Q: The target is the PTS system fructose subfamily IIA component from Acidithiobacillus: MNRIVLLTHSGLGRGFLSVLEHIYGAVPDAVELREIGADSDLEWEKAQLRQRIGQLAPGEALLILTDLFGATPTNIVPVEMLGARARMVTGVNLPMLLRALSRRDMPVQPWLDAVLAGAHEGIRAFPHKRGNFPS

The starting binder is a nanobody: QVQLVESGGGLVQPGGSLRLSCAASGIDFALFAAGWYRQAPGKQRELVARSWPAGKLDYADSVKGRFTISRDNDKSTVYLQMNSLKPEDTAVYYCNIIGIDPDTFRDIDSWGQGTQVTVSS

Folding the sequences together gives this model.
Amino acid sequence: MNRIVLLTHSGLGRGFLSVLEHIYGAVPDAVELREIGADSDLEWEKAQLRQRIGQLAPGEALLILTDLFGATPTNIVPVEMLGARARMVTGVNLPMLLRALSRRDMPVQPWLDAVLAGAHEGIRAFPHKRGNFPS
Amino acid sequence: QVQLVESGGGLVQPGGSLRLSCAASGIDFALFAAGWYRQAPGKQRELVARSWPAGKLDYADSVKGRFTISRDNDKSTVYLQMNSLKPEDTAVYYCNIIGIDPDTFRDIDSWGQGTQVTVSS
């Protein structure tokens, strides 16, 4: 089963969880939260992420959704452990997260593709121009 | 397109039981809250029970202990078991599906056609 870690600056990830609670009645079991604040022990957080990736059961996959490329929550992800079963996407938005949840039953690569598509499909600029959004 | 097919209504004696069913299609049912509302003549429509995707259940105070909502995500169906029925339960019962469609990101708030429940001696 595909699982999701929200890894964000303090405050942002819990905001996403509050919206999930509103939509689903509770935070879905597949979603885990890690927030990084000024007082966070970054080496401990890195170690926890390594442990989490290492504890994936056979057939499980993990998608780490971070808030900002180049910032601390992204920078502490153990990129050496990313691969077939553990992936990261930066710049999380609500469409991305909703698509990540709804498509959890897919194999990892199609799942990642759907997540990225959802993130972009949920972004629109106004005033609307003909042909600006892929159908 | 969301479609809701309700069944199970009818005429029953006080103290009797009925089981309502609502089969949903056109959505990934497991992702949506599913529930029942009722409307008696001359009254506002009211929530009876709701089953949330994450397992939370809501009940109106007037039906607690007598009605049980359940869902079967594999069959895309929500059920309302109604026991110890009273004349005041007489109403049209409506299935309702609510949530966000993850493919379009639009709100879904869809209603069935209603099924009549009449409790009289």
């Amino acid at each position: 089963m595909n699982r999701i870690v929200l890894l964000t600056h303090s405050g942002l990830g819990r905001g996403f969880l509050s919206v999930l609670e509103h939509i689903y009645g509770a935070v879905p079991d597949a979603v885990e939260l890690r927030e990084i604040g000024a007082d966070s022990d970054l080496e401990w957080e890195k170690a926890q992420l390594r442990q989490r990736i290492g504890q994936l059961a056979p057939g499980e996959a993990l998608l780490i959704l971070t808030d900002l490329f180049g910032a601390t929550p992204t920078n502490i992800v153990p990129v050496e452990m990313l691969g077939a079963r553990a992936r990261m996407v930066t710049g999380v938005n609500l469409p991305m997260l909703l698509r990540a949840l709804s498509r959890r039953d897919m194999p990892v690569q199609p799942w990642l593709d759907a997540v990225l598509a959802g993130a972009h499909e949920g972004i629109r600029a106004f005033p609307h121009k003909r042909g600006n959004f892929p159908s | 397109q969301v479609q809701l097919v309700e069944s199970g209504g009818g005429l029953v004696q006080p103290g009797g039981s009925l089981r309502l069913s609502c089969a949903a299609s056109g959505i990934d049912f497991a992702l949506f809250a599913a529930g029942w509302y009722r409307q008696a003549p001359g009254k506002q429509r009211e929530l009876v029970a709701r089953s949330w995707p994450a397992g939370k259940l809501d009940y109106a105070d007037s039906v607690k202990g007598r009605f049980t909502i359940s869902r079967d995500n594999d069959k895309s169906t929500v059920y309302l078991q109604m026991n110890s029925l009273k004349p005041e339960d007489t109403a049209v019962y409506y299935c309702n599906i609510i949530g966000i469609d993850p493919d379009t990101f639009r709100d879904i708030d869809s209603w069935g056609q209603g099924t009549q429940v009449t409790v009289s001696s």

Where do they meet?

A: The site is mostly helical, covering target His22 to Tyr24, a face from Pro95 to Arg103, and Gly118, Glu121 and Gly122. A target loop adds Gly25, Ala26 and Pro28. All three nanobody CDRs take part, and numbering is sequential along each chain. Structures and outcomes alike are computed predictions about the interface, not measurements.

Q: Binder Leu31, in CDR1, rests against target Ser102. What does L31W do?

A: It is predicted to be beneficial, and this mutant becomes the parent, the design that new substitutions are made on and compared with. Trp31 keeps target Ser102 and adds Tyr24 and Leu101. The broad indole probably spans a gap that leucine cannot.

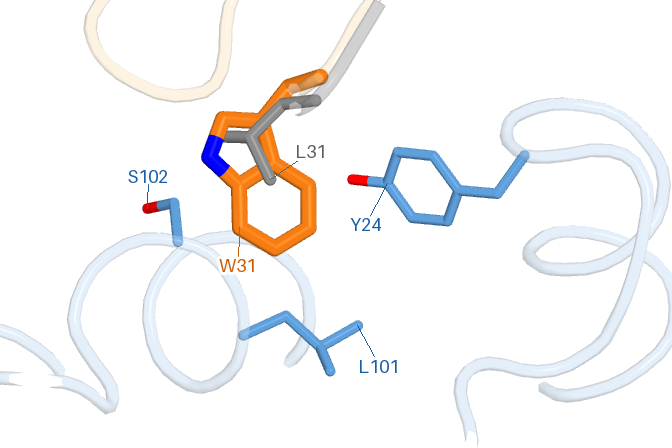
L31W beside target Tyr24, Leu101 and Ser102, with the old side chain gray, the new one orange and target residues blue. These views use one predicted model apiece and draw its polar contacts as dashes; the discussion ignores those that don't recur across predictions.

Q: With Trp31 lying against those target residues, how does W31V fare?

A: It ranks worse, so tryptophan stays. Val31 only grazes target Tyr24, which suggests that being hydrophobic is not enough without reach.

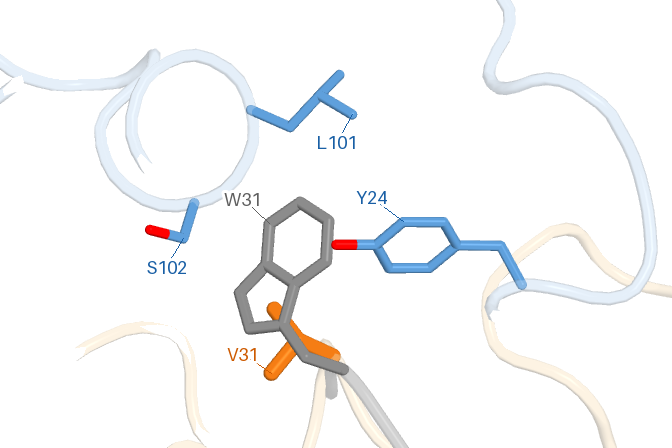
W31V with target Tyr24, Leu101 and Ser102.

Q: In CDR2, binder Pro53 also touches target Tyr24. What about P53L?

A: The predicted effect is strongly negative. The mutant cannot be placed reliably on the target, so there are no new contacts to interpret. Proline restricts the backbone and may hold CDR2 in a shape that fits.

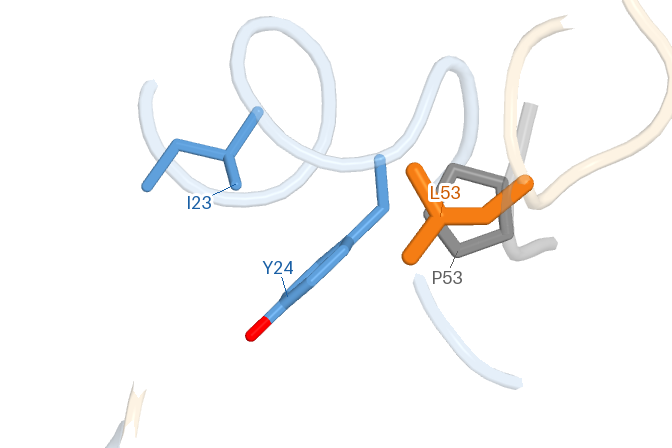
P53L with target Ile23 and Tyr24.

Q: Binder Asp103, in CDR3, has a salt bridge to target Arg103 and a backbone hydrogen bond to target Arg99. What happens with D103H?

A: It scores below the parent. His103 retains the backbone bond but loses the salt bridge, presumably because a mostly neutral imidazole cannot pair with arginine as a carboxylate does.

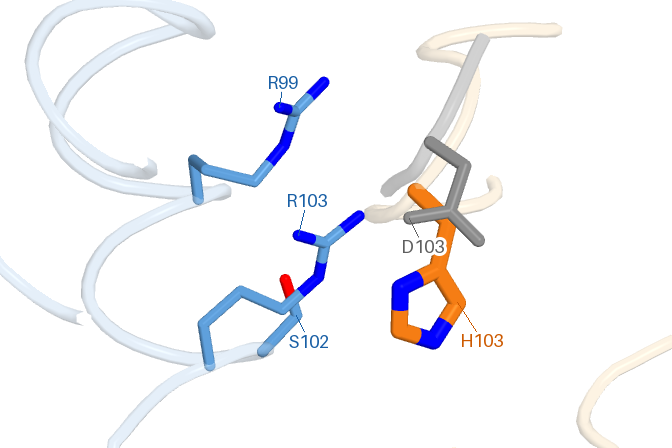
D103H with target Arg99, Ser102 and Arg103.

Q: Binder Phe105, also in CDR3, covers target Pro95, Leu98, Gly118, Glu121 and Gly122. And F105N?

A: That is predicted to be harmful. Asn105 just brushes target Pro95. Binder Ala54 also stops packing against target Tyr24, and binder Pro102 loses target Arg99 and Ser102. Helical glycines leave a shallow surface where a ring can lie, and a small amide probably covers it poorly.

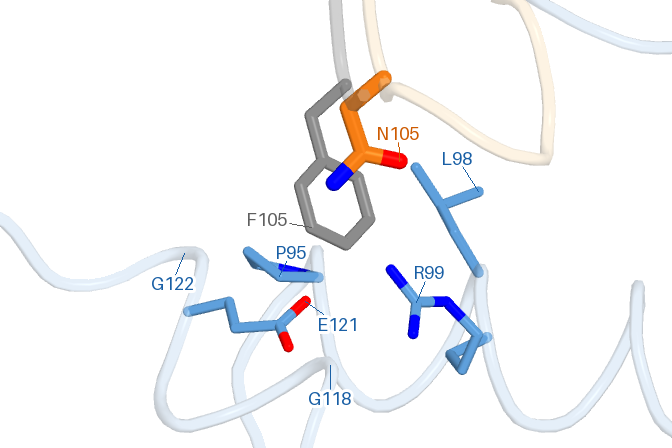
F105N with target Pro95, Leu98, Gly118, Glu121 and Gly122.

Q: Binder Ile100, in CDR3, sits against target Ile23. How does I100L compare?

A: It is predicted to be neutral, and the parent keeps isoleucine. Leu100 holds target Ile23, adds Leu98 and makes a backbone hydrogen bond to Tyr24. Other contacts shift both ways: binder Asp103 gains a salt bridge to target Arg99, for instance, while binder Trp52 loses target Ile23. The gains and losses may cancel.

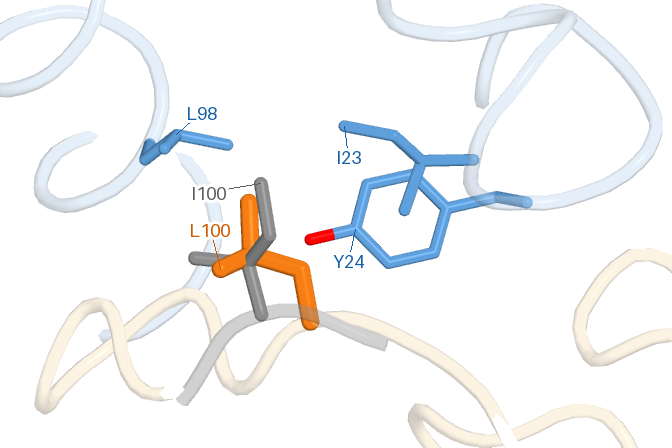
I100L with target Ile23, Tyr24 and Leu98.

Q: D103G+F105L changes both the aspartate paired with target Arg103 and the ring over the target's glycine patch. What is the result?

A: The pair ranks worse. Gly103 keeps the backbone bond to target Arg99 without the salt bridge, and Leu105 reaches only target Pro95 and Leu98. Binder Arg106 also comes near the like charge of target Arg124. Any of these could contribute, and neither substitution is isolated.

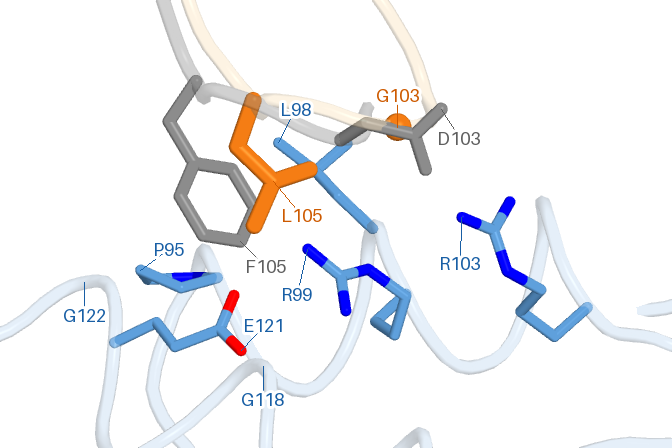
D103G+F105L with target Pro95, Leu98, Arg99, Arg103, Gly118 and Gly122.

Q: What if D103K puts lysine in place of the aspartate facing target Arg103?

A: This is predicted to be deleterious. Again the backbone bond to target Arg99 survives and the salt bridge goes. Lysine may be repelled by the target's arginines, though the histidine result suggests that losing the negative charge is enough.

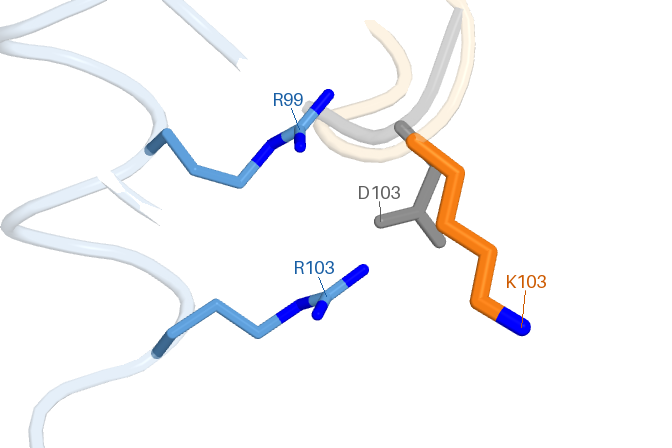
D103K with target Arg99 and Arg103.

Q: Binder Ala54, in CDR2, touches target Tyr24 and Ala26 and shares a backbone hydrogen bond with that tyrosine. How about A54L+F105N, which also replaces the ring on the glycine patch?

A: It scores below the parent. Leu54 extends to target Pro28 but lacks the hydrogen bond, while Asn105 only skims target Pro95 and Gly122. F105N is unfavorable alone and could account for this, leaving the effect of leucine unknown.

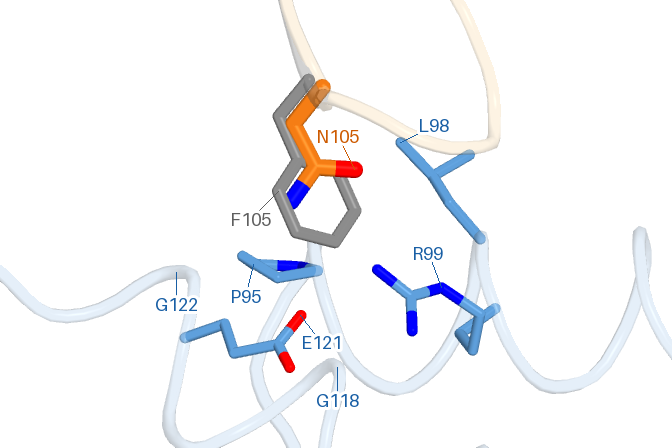
The F105N substitution with target Pro95, Leu98, Gly118, Glu121 and Gly122.

Q: Back at binder Trp31, on target Tyr24, Leu101 and Ser102, what does W31I give?

A: A negative predicted effect. Ile31 makes only glancing contact with target Tyr24, and binder Phe105 loses target Leu98. With leucine, valine and isoleucine all behind tryptophan, this position seems to need a large, flat side chain.

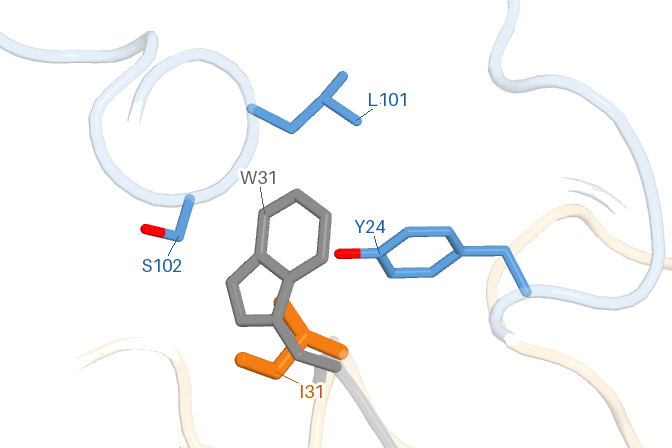
W31I with target Tyr24, Leu101 and Ser102.

Q: Binder Lys56, in CDR2, leans on target Gly25. Does K56Y change things?

A: It ranks worse. Tyr56 meets target Ala26 instead, while packing is lost between binder Ala54 and target Tyr24, and between binder Phe105 and target Glu121. The stiff ring may nudge the binder out of position where flexible lysine does not.

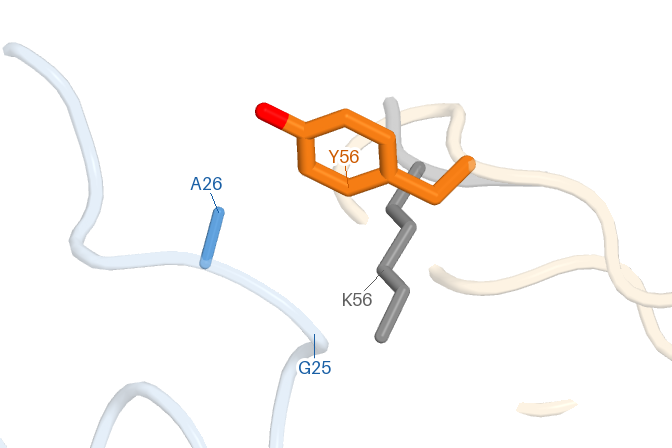
K56Y with target Gly25 and Ala26.

Q: Binder Phe105 stretches from target Pro95 and Leu98 to the glycine patch. What comes of F105V?

A: It is predicted to be harmful. Val105 scarcely reaches target Leu98. New hydrogen bonds elsewhere, from binder Ile100 to target Tyr24 and binder Asp103 to target Ser102, apparently do not compensate. Both a polar and a nonpolar small residue fall short here, which points to the ring's area.

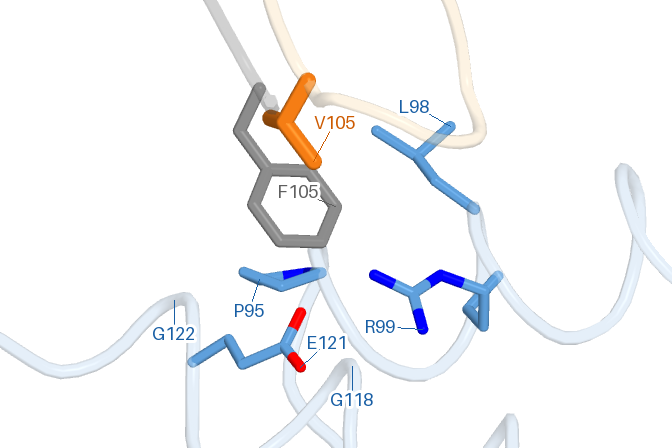
F105V with target Pro95, Leu98, Gly118, Glu121 and Gly122.

Q: Binder Ile98 and Asp107, in CDR3, have no consistent contact with the target. What does I98R+D107E do?

A: The mutant scores above the parent and takes its place. Neither new side chain settles on the target, but their neighbors shift. Binder Ile100 gains a backbone hydrogen bond to target Tyr24, binder Pro102 meets target Leu98, and binder Asp103 adds a salt bridge to target Arg99. Some contacts go, including binder Trp31 with target Ser102 and binder Ala54 with target Tyr24. The pair may reshape CDR3, but the contacts do not establish a cause, and neither substitution can be credited alone.

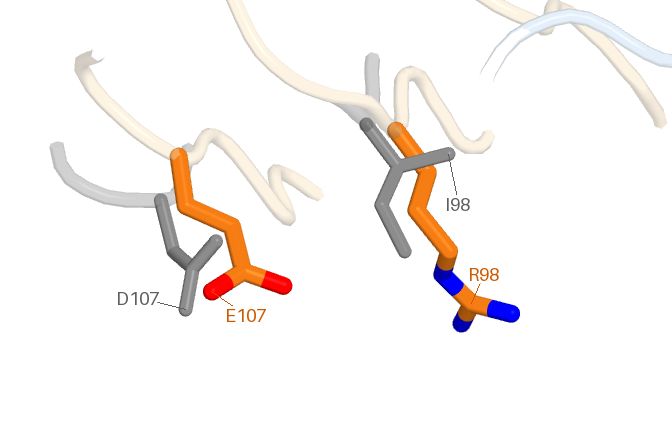
I98R+D107E, with no target residue near enough to be drawn.

Q: Binder Pro102 now lies against target Leu98 and Ser102, with a backbone hydrogen bond to that serine. What about P102Y?

A: The predicted effect is negative. Tyr102 still touches target Ser102 but leaves Leu98, and its backbone bond moves to target Arg99. Binder Ile100 and Asp103 lose their hydrogen bonds to target Tyr24 and Ser102, respectively, although binder Trp31 and Phe105 gain packing. Proline probably shapes the turn that positions its neighbors.

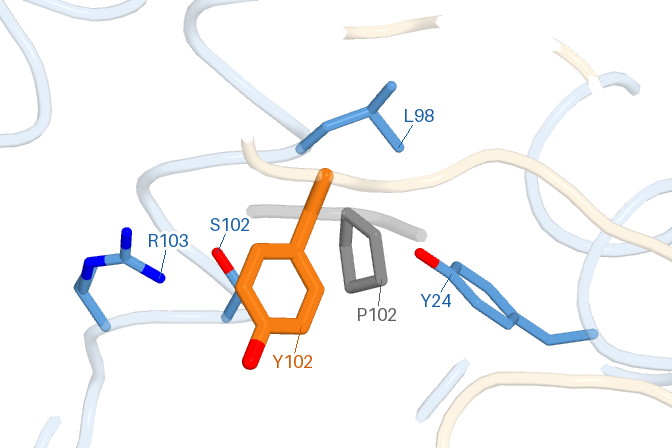
P102Y with target Tyr24, Leu98, Ser102 and Arg103.

Q: Binder Trp52, in CDR2, runs along target Ile23, Tyr24 and Gly25, and binder Ile100 contacts the first two. How does W52K+I100M rank?

A: Far worse than the parent. Lys52 retains only target Gly25, whereas Met100 reproduces the contacts of isoleucine. Losing the indole's nonpolar surface is the likelier cause, although neither substitution appears alone.

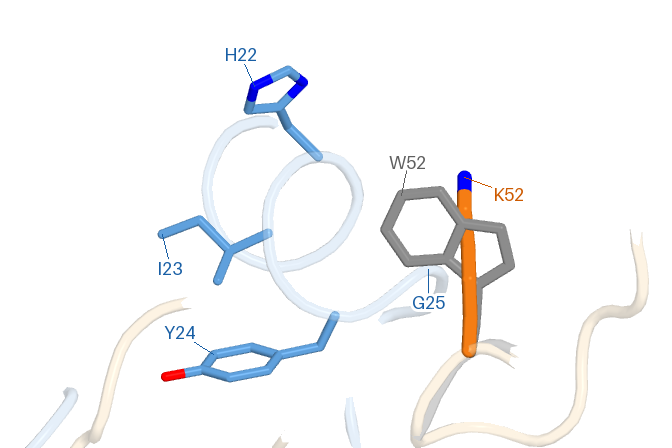
The W52K substitution with target His22, Ile23, Tyr24 and Gly25.

Q: In this parent, binder Ala54 touches only target Ala26. What happens with A54F?

A: It is predicted to be helpful and is carried forward. Phe54 gives up target Ala26 for Tyr24 and Pro28. Aromatic rings sit well against tyrosine and proline, so it probably buries surface that a methyl group leaves open. Leucine also reaches target Pro28, but its pairing with F105N prevents a fair comparison.

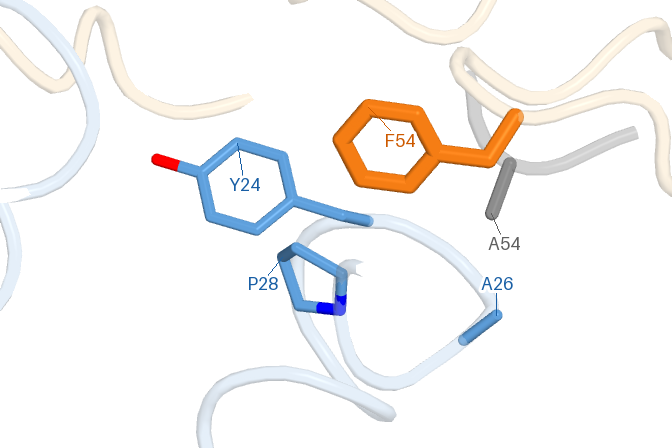
A54F with target Tyr24, Ala26 and Pro28.

Q: Binder Asp103 now forms salt bridges with target Arg99 and Arg103 and a hydrogen bond with target Ser102. What does D103H do in this setting?

A: It is again predicted to be deleterious. His103 keeps the backbone bond to target Arg99, touches target Ser102 and hydrogen bonds to target Arg103, but the salt bridges are gone. A neutral hydrogen bond seems a poor replacement for charge pairing.

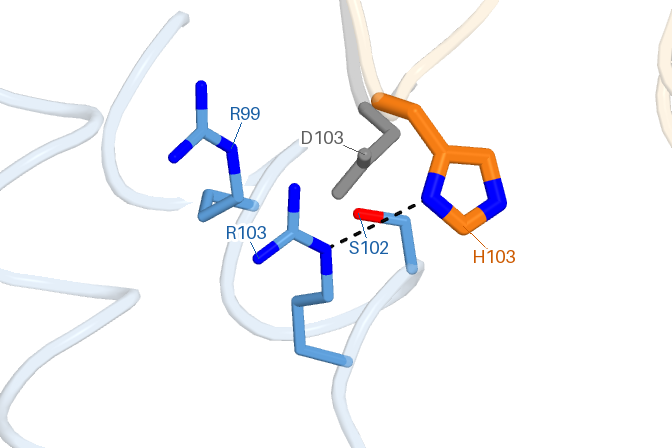
D103H with target Arg99, Ser102 and Arg103.

Q: Which design ranks best overall?

A: The one carrying L31W+A54F+I98R+D107E. It ranks far better than the start and its interface is confidently predicted, though whether it really binds is unknown.

Its sequence is: QVQLVESGGGLVQPGGSLRLSCAASGIDFAWFAAGWYRQAPGKQRELVARSWPFGKLDYADSVKGRFTISRDNDKSTVYLQMNSLKPEDTAVYYCNIRGIDPDTFREIDSWGQGTQVTVSS

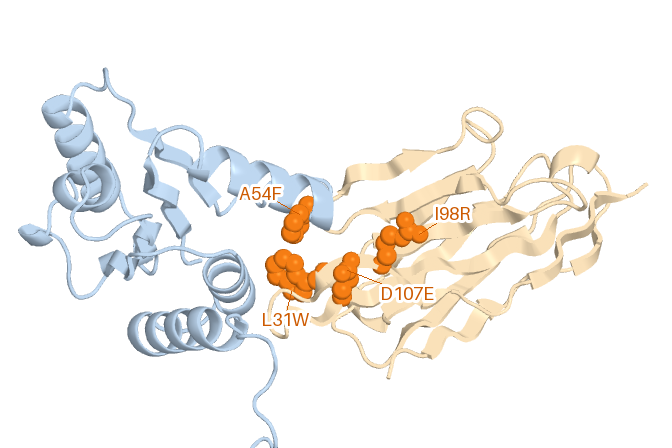
The whole final complex, with the target pale blue, the binder pale orange and side chains that differ from the start as orange spheres.

Q: So what does this target want from a binder?

A: The predictions favor broad aromatic side chains around target Tyr24. Binder Trp31 links it to target Leu101, binder Phe54 links it to target Pro28, and binder Trp52 covers target Ile23 to Gly25, though the evidence for Trp52 comes from a double mutant. They also favor a ring at binder position 105, over target Pro95, Leu98 and the helical glycines, and aspartate at binder position 103, facing target Arg99 and Arg103.

In support, they favor keeping binder Pro53, Pro102 and Lys56, along with the Arg98 and Glu107 pair, which seems to act indirectly. Binder position 100 accepts isoleucine or leucine. The changes to avoid in the binder are shrinking the aromatics, putting a neutral or positive residue at 103, placing tyrosine at 56, and swapping either proline for a bulky residue, above all Pro53.